User: The target is myroilysin from Fusarium.

Target sequence: MKITSFLASVFAAHYASAEMVYLVNSVKGNEISSGMAWYADAGSAANLARPQDYTDVTHGSNVHWEGNPVKGTFGSGVTFTSNIFSDAASKDLNKWVGSGSNGYKEFTCWKAFSNRGKPFLLYRVDGWEVYSIYYCGSKD

Starting minibinder sequence: VAAGFSSTQRQFQLTQIKIMYLNYKLDEDSDDLSDDELKEAYVDEMAGDDEELREFFRELMAEAFAEVAAELQ

Modelled complex:
Amino acid sequence: MKITSFLASVFAAHYASAEMVYLVNSVKGNEISSGMAWYADAGSAANLARPQDYTDVTHGSNVHWEGNPVKGTFGSGVTFTSNIFSDAASKDLNKWVGSGSNGYKEFTCWKAFSNRGKPFLLYRVDGWEVYSIYYCGSKD
Amino acid sequence: VAAGFSSTQRQFQLTQIKIMYLNYKLDEDSDDLSDDELKEAYVDEMAGDDEELREFFRELMAEAFAEVAAELQ
């Protein structure tokens, strides 16, 4: 039905304020960590903004994001599971590389941009520099 | 929205471009690219020879650059 399809497209535009979960590696001096950074909507991730919630996945190492589910549980009690393709490291930047779920919504995940292999800084906190490796946006 | 991206994907791409542009403006080790040079380099990376996709990214980058520049003031 053509009119219904047009309205569904308009609804998709209205839902453009999707939740985002960034899969991050972070560093403070010699300390390293991997974690998940949650933003209530896509626009709130810009301009070095701190996430509204954050959880460690590893501390003292960086997790291997690719090829196996990775879980993080936020302070809210919500658990995010990422499923990044095993070959994501060999894909071009900003390509679709997997999926995620928080038990309520499904997410599409993409390979984050880098500058000549240097990942982009997402934000800073307490001497930590937090770098985006993959990013996941909610569907709907 | 041109180039086959959904509105949700458009918003995600716009946000990632904003993150990229801010990183280039703040990065002391970055190349001394003009905004036009950076735009064309990004369009080349993302769209290759696909003219429809190139136009899509040029429009997004213009929007993102203006918004970040306004916030940097």

Reply: All structures and binding outcomes here are computed estimates, and none has been measured.

User: If the first round brings in A69R, does the binder hold the target more firmly?

Reply: No, it is predicted to hold about as firmly, so the starting design remains the reference, the best so far. Neither alanine nor arginine makes steady target contact from this spot on helix 3. Elsewhere, the backbone of binder D29 gains a hydrogen bond to target R116, with no evident benefit.

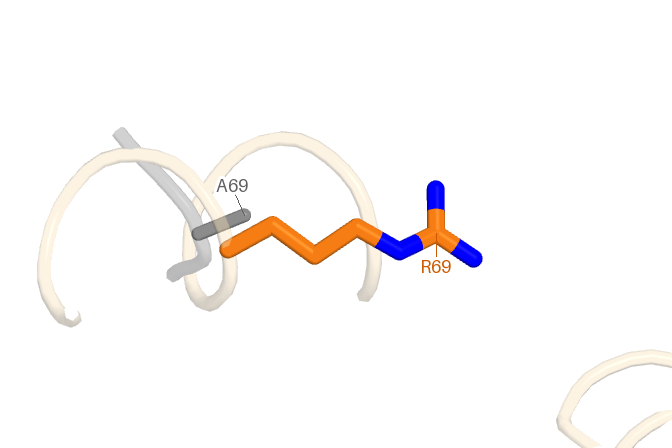
A69R, with the old side chain gray and the new one orange; target residues, otherwise blue, are too distant to be drawn. Each close-up shows one of several predicted models, with close polar atoms joined by dashes; only those that persist from model to model count as bonds in the text.

User: Y42F: keep or toss, binding-wise?

Reply: Toss; predicted binding worsens. Binder Y42, on helix 2, rests against target F113. Phenylalanine removes only the hydroxyl, which suggests that this group matters, but the variant cannot be placed reliably enough to show why.

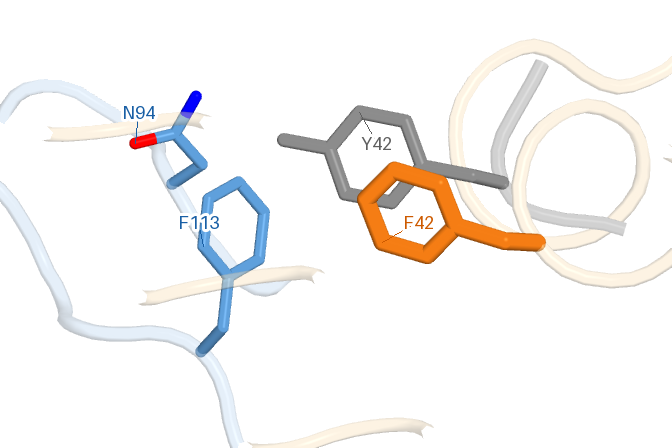
Y42F laid onto the reference pose, with target N94 and F113.

User: Can you tell me whether I19Y improves or worsens binding?

Reply: It greatly worsens predicted binding. Binder I19, on helix 1, nestles against target Y22 and F120, and with tyrosine no dependable bound arrangement emerges. A compact hydrophobic side chain probably fits beside those rings where a long aromatic one cannot.

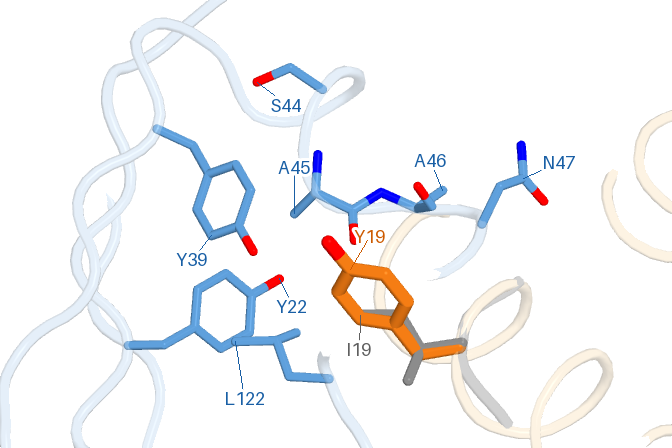
I19Y laid onto the reference pose, with target residues including Y22, A45, A46 and L122.

User: Briefly: D29E and binding?

Reply: No real effect is predicted, so the reference stands. This binder loop position has no lasting target contact with either acid. Binder E45 also comes near the similarly charged target D92, at no apparent cost.

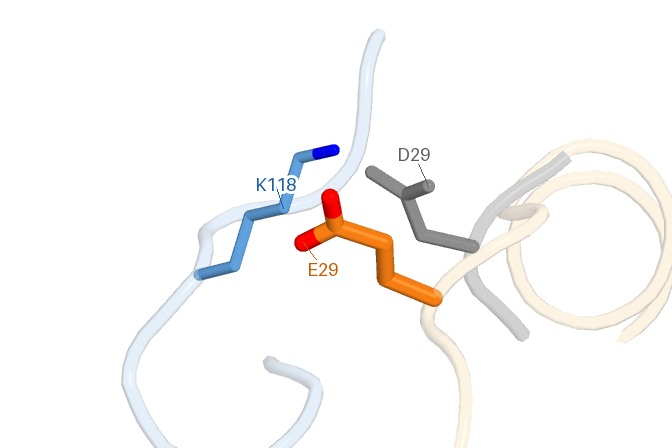
D29E, with target K118.

User: True or false: K18W weakens binding.

Reply: True, it is expected to become much weaker. Binder K18, on helix 1, lies against target A46, while the tryptophan variant has no trustworthy placement. The rigid double ring may be too bulky for a spot that accepts a flexible lysine.

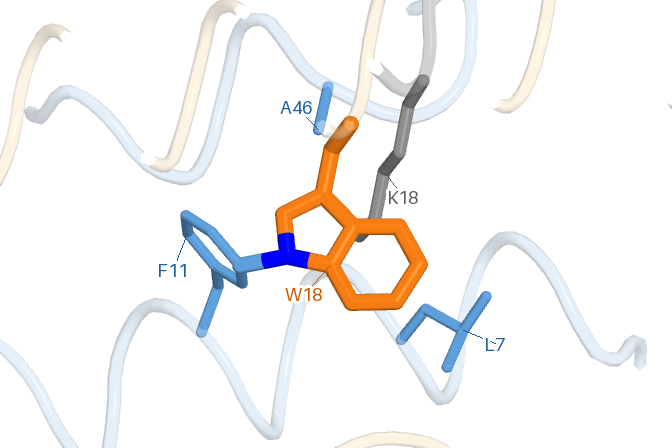
K18W, with target L7, F11 and A46.

User: With T8W, would the binder hold on more firmly?

Reply: No, the modelled grip is about the same, and T8 stays. On helix 1, this threonine only grazes target Y15, A16 and A18. Tryptophan settles against the two alanines, but the added contact brings no clear advantage.

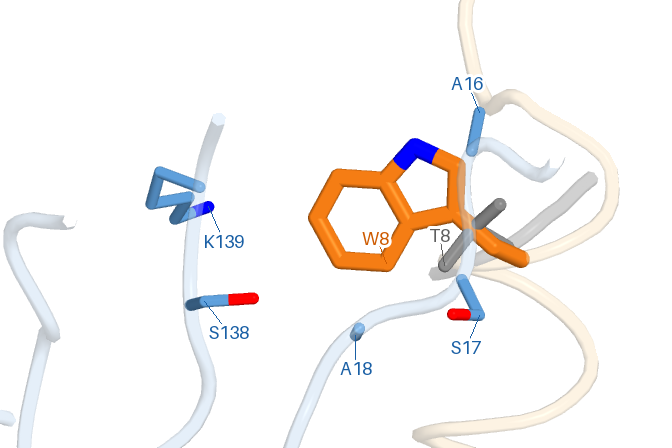
T8W, with the old binder laid onto the new pose, beside target A16, S17, A18, S138 and K139.

User: Keep or toss E71A?

Reply: Either; computed binding is essentially unaffected, and the reference retains E71. Alanine removes the hydrogen bond from this helix 3 position to target N47, so that bond appears dispensable here.

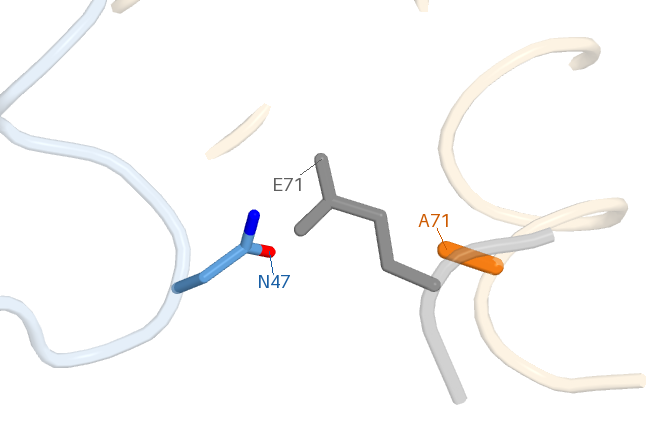
E71A, with target N47.

User: Does Q11E improve or worsen binding?

Reply: It improves predicted binding and becomes the reference. Binder Q11, on helix 1, leans on target A42. Glutamate keeps that contact, lies against target S17, and hydrogen bonds to both S17 and the backbone of target A18. A carboxylate is a good hydrogen bond acceptor, which may outweigh its closeness to the negatively charged target D41.

The binder also shifts: its Q13 gains a hydrogen bond to target Y135, while its I19 and E45 meet target A45 and F113, respectively.

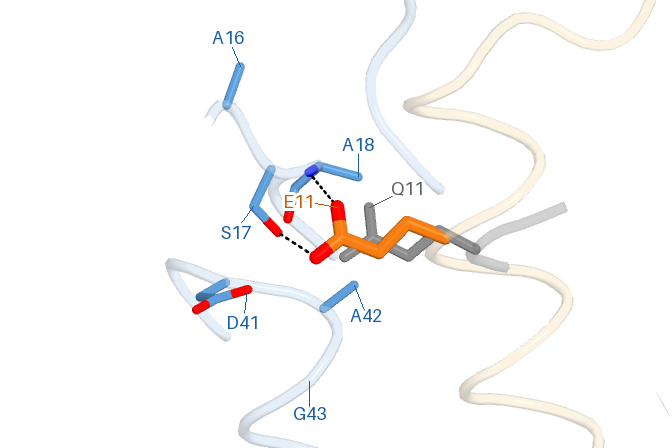
Q11E, with target A16, S17, A18, D41, A42 and G43.

User: In brief, what does E11S do to binding?

Reply: It impairs it in the prediction, so E11 stays. Serine gives up the hydrogen bonds to target S17 and A18 and only brushes target A42. The binder moves, and its Q13, I19 and E45 lose their new contacts. Serine is probably too short to reach glutamate's partners.

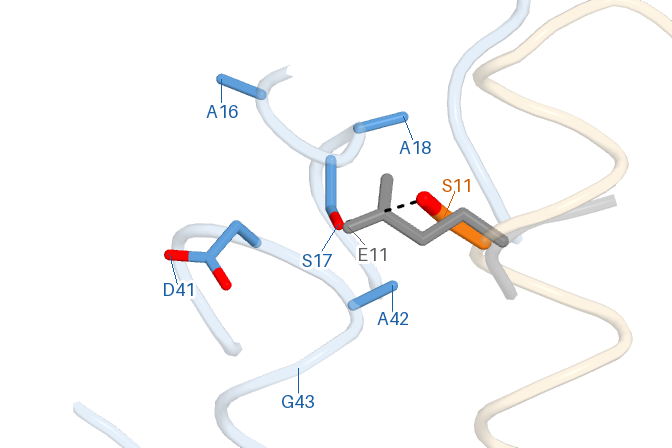
E11S, with target A16, S17, A18, D41, A42 and G43.

User: True or false: F5A makes this a weaker binder.

Reply: True, it is modelled as weaker. Binder F5, in a loop, rests on target W110, whereas alanine finds no steady partner. Binder I19, E45 and E71 also lose contacts with target A45, F113 and N47, respectively, so the aromatic pairing may help steady the wider interface.

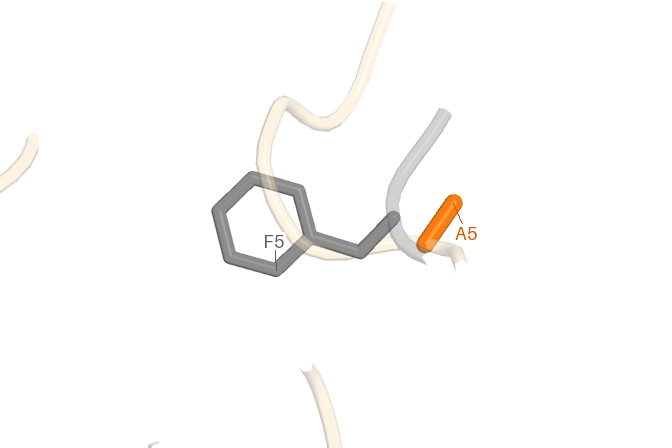
F5A, with the old binder laid onto the new pose and no target residue near enough to draw.

User: Would Q13M give a firmer hold on the target?

Reply: Yes, a far firmer one is predicted, and this substitution joins Q11E in the reference. Binder Q13, on helix 1, touches and hydrogen bonds to target Y135; methionine lies against target N94 instead. Binder Q16 and I17 gain contact with target F113, and binder F12 with target A42.

In exchange, binder T8 leaves target A18, and binder E11 loses its packing against target S17 and its bond to the A18 backbone. A flexible, nonpolar side chain may let the helix settle better toward target F113.

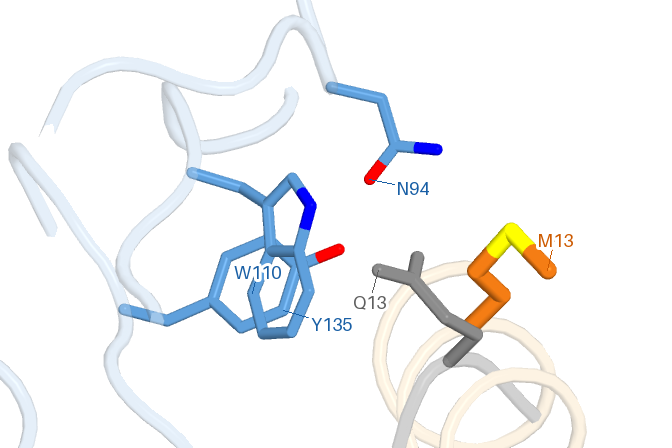
Q13M, with target N94, W110 and Y135.

User: Is T15Y one to keep or toss?

Reply: Toss; predicted binding falls sharply. Binder T15, on helix 1, fits against target A42, G43 and A45 and hydrogen bonds to the A42 backbone. Tyrosine still touches A42 and G43 but loses the bond, and the binder shifts. Some contacts form, including binder F5 with target W110, but binder E11 and F12 leave target A42, and binder Q16 leaves target F113. The ring is probably too large for such a close approach.

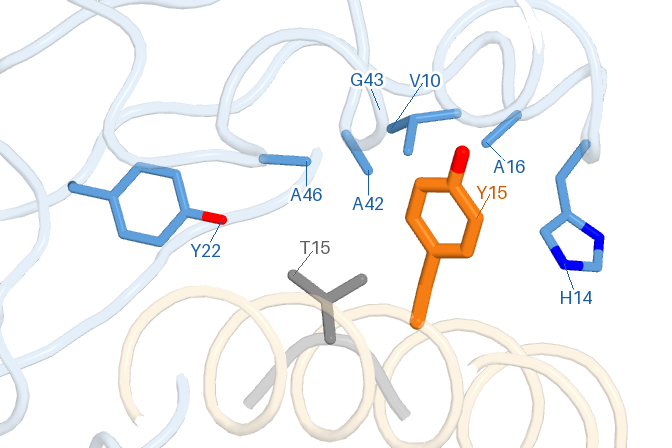
T15Y, with target residues including Y22, A42, G43 and A46.

User: Can you tell me whether Q16N helps or hurts?

Reply: It helps predicted binding and is carried into the reference. Both amides, on helix 1, hydrogen bond to target Y22 and touch target Y22, F113 and Y135, so the differences lie elsewhere. Binder F5, F12 and T8 gain contacts with target W110, Y135 and A18, respectively, while target A42 loses its contact with binder F12 and its bond to binder T15. The shorter amide may seat the helix more snugly.

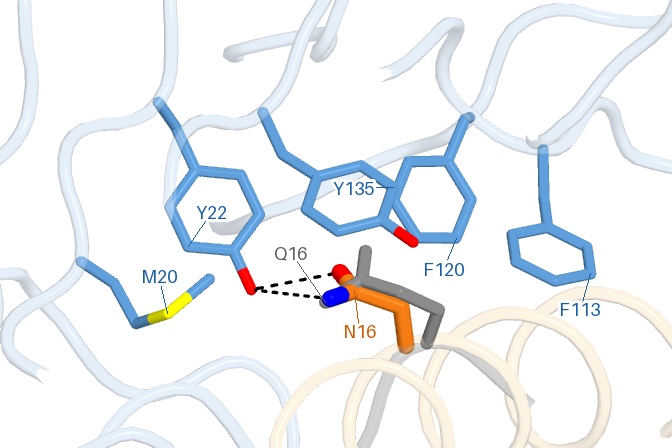
Q16N, with target M20, Y22, F113, F120 and Y135.

User: Briefly, for this round: F12Y and binding?

Reply: No appreciable change is computed, so F12 stays. Either ring on helix 1 sits against target A18, M20, W110, Y135 and G137. Tyrosine adds a hydrogen bond to W110, which may only repay the cost of taking its hydroxyl out of water.

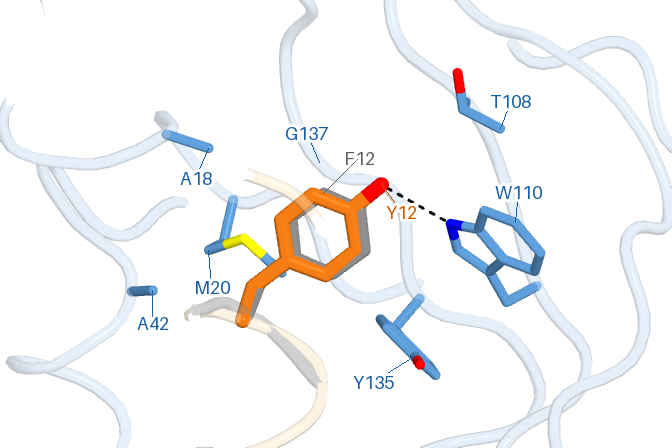
F12Y, with target residues including A18, M20, W110, Y135 and G137.

User: True or false: N23V loosens the binder's hold.

Reply: True, the predicted hold is far weaker. Binder N23, on helix 1, touches target N115 and L121 and hydrogen bonds to the L121 backbone. The valine variant has no convincing bound position. Its side chain cannot form that bond and is branched close to the backbone, either of which could contribute.

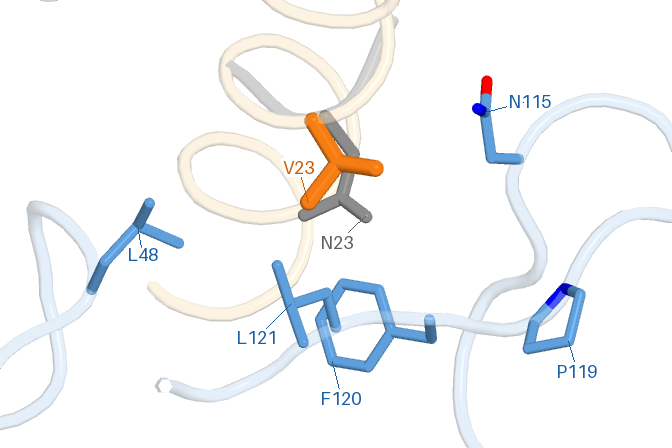
N23V laid onto the reference pose, with target L48, N115, P119, F120 and L121.

User: Would the binder grip more firmly with E71R?

Reply: No, less firmly, according to the prediction. Arginine on helix 3 preserves the hydrogen bond to target N47 and adds packing there, so local contacts do not explain the decline. Farther away, binder F12 trades target Y135 for A42 and S138, and binder T15 regains its bond to A42, while binder E11 loses its bond to target S17 and binder M13 its contact with target W110.

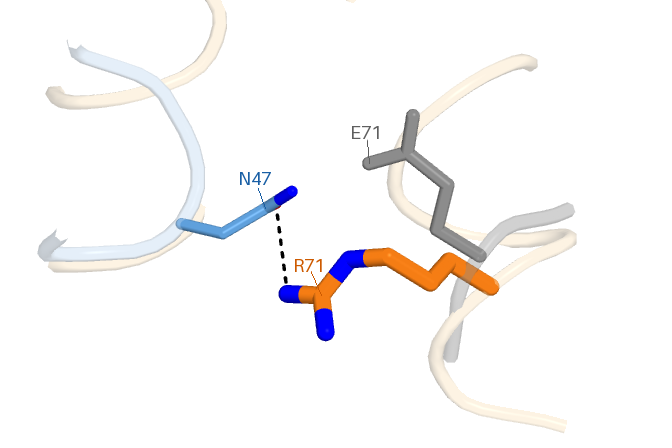
E71R, with target N47.

User: Does the substitution E11I improve or worsen binding?

Reply: It worsens modelled binding. Isoleucine cannot replace glutamate's hydrogen bond to target S17 and only skims target A42. Binder F12 exchanges target W110 and Y135 for A42 and S138, and binder M13 also loses W110. Since glutamine and serine trail glutamate too, the position seems to favor a carboxylate with enough reach.

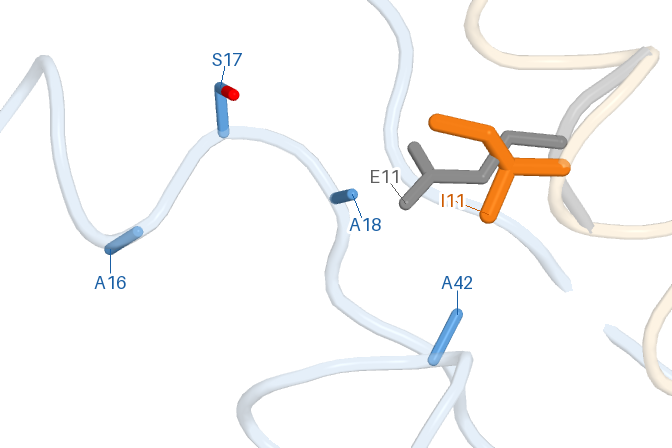
E11I, with target A16, S17, A18 and A42.

User: Which design comes out best overall?

Reply: The one carrying Q11E, Q13M and Q16N. It is predicted to bind far better than the start, and its interface is modelled with confidence.

Its sequence: VAAGFSSTQREFMLTNIKIMYLNYKLDEDSDDLSDDELKEAYVDEMAGDDEELREFFRELMAEAFAEVAAELQ

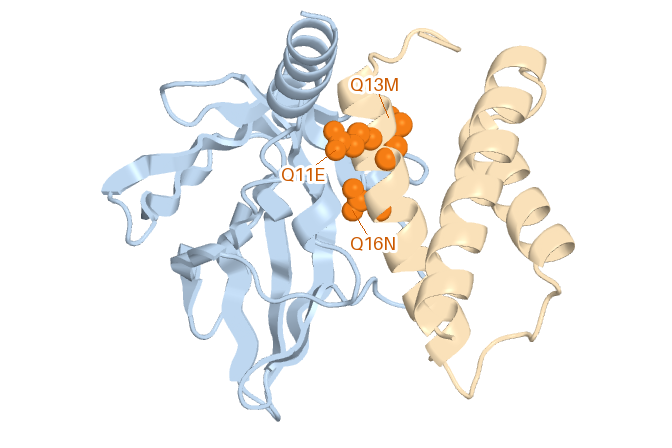
The whole final complex, with the target pale blue, the binder pale orange and the side chains that differ from the start as orange spheres.

User: What does this target want from a binder?

Reply: The predictions favor an interface carried mainly by helix 1, with nonpolar side chains against the target's aromatic residues. Binder F12, M13 and the loop residue F5 meet target W110, while binder I17, I19 and M20 cover target F113 and F120 between them. Polar groups of the appropriate length complete the fit: glutamate at binder position 11 for target S17, asparagine at 16 for target Y22, and asparagine at 23 for the target L121 backbone. On helix 2, tyrosine is favored at 42, where in the final design it touches target F113 and hydrogen bonds to the backbones of target S114 and R116.

The predictions argue against large aromatics at binder positions 15, 18 and 19, removing the ring at 5 or the hydroxyl at 42, serine or isoleucine at 11, valine at 23, and arginine at 71. The substitutions tried at 8, 12, 29 and 69 make little difference, so an extra contact alone does not ensure stronger predicted binding.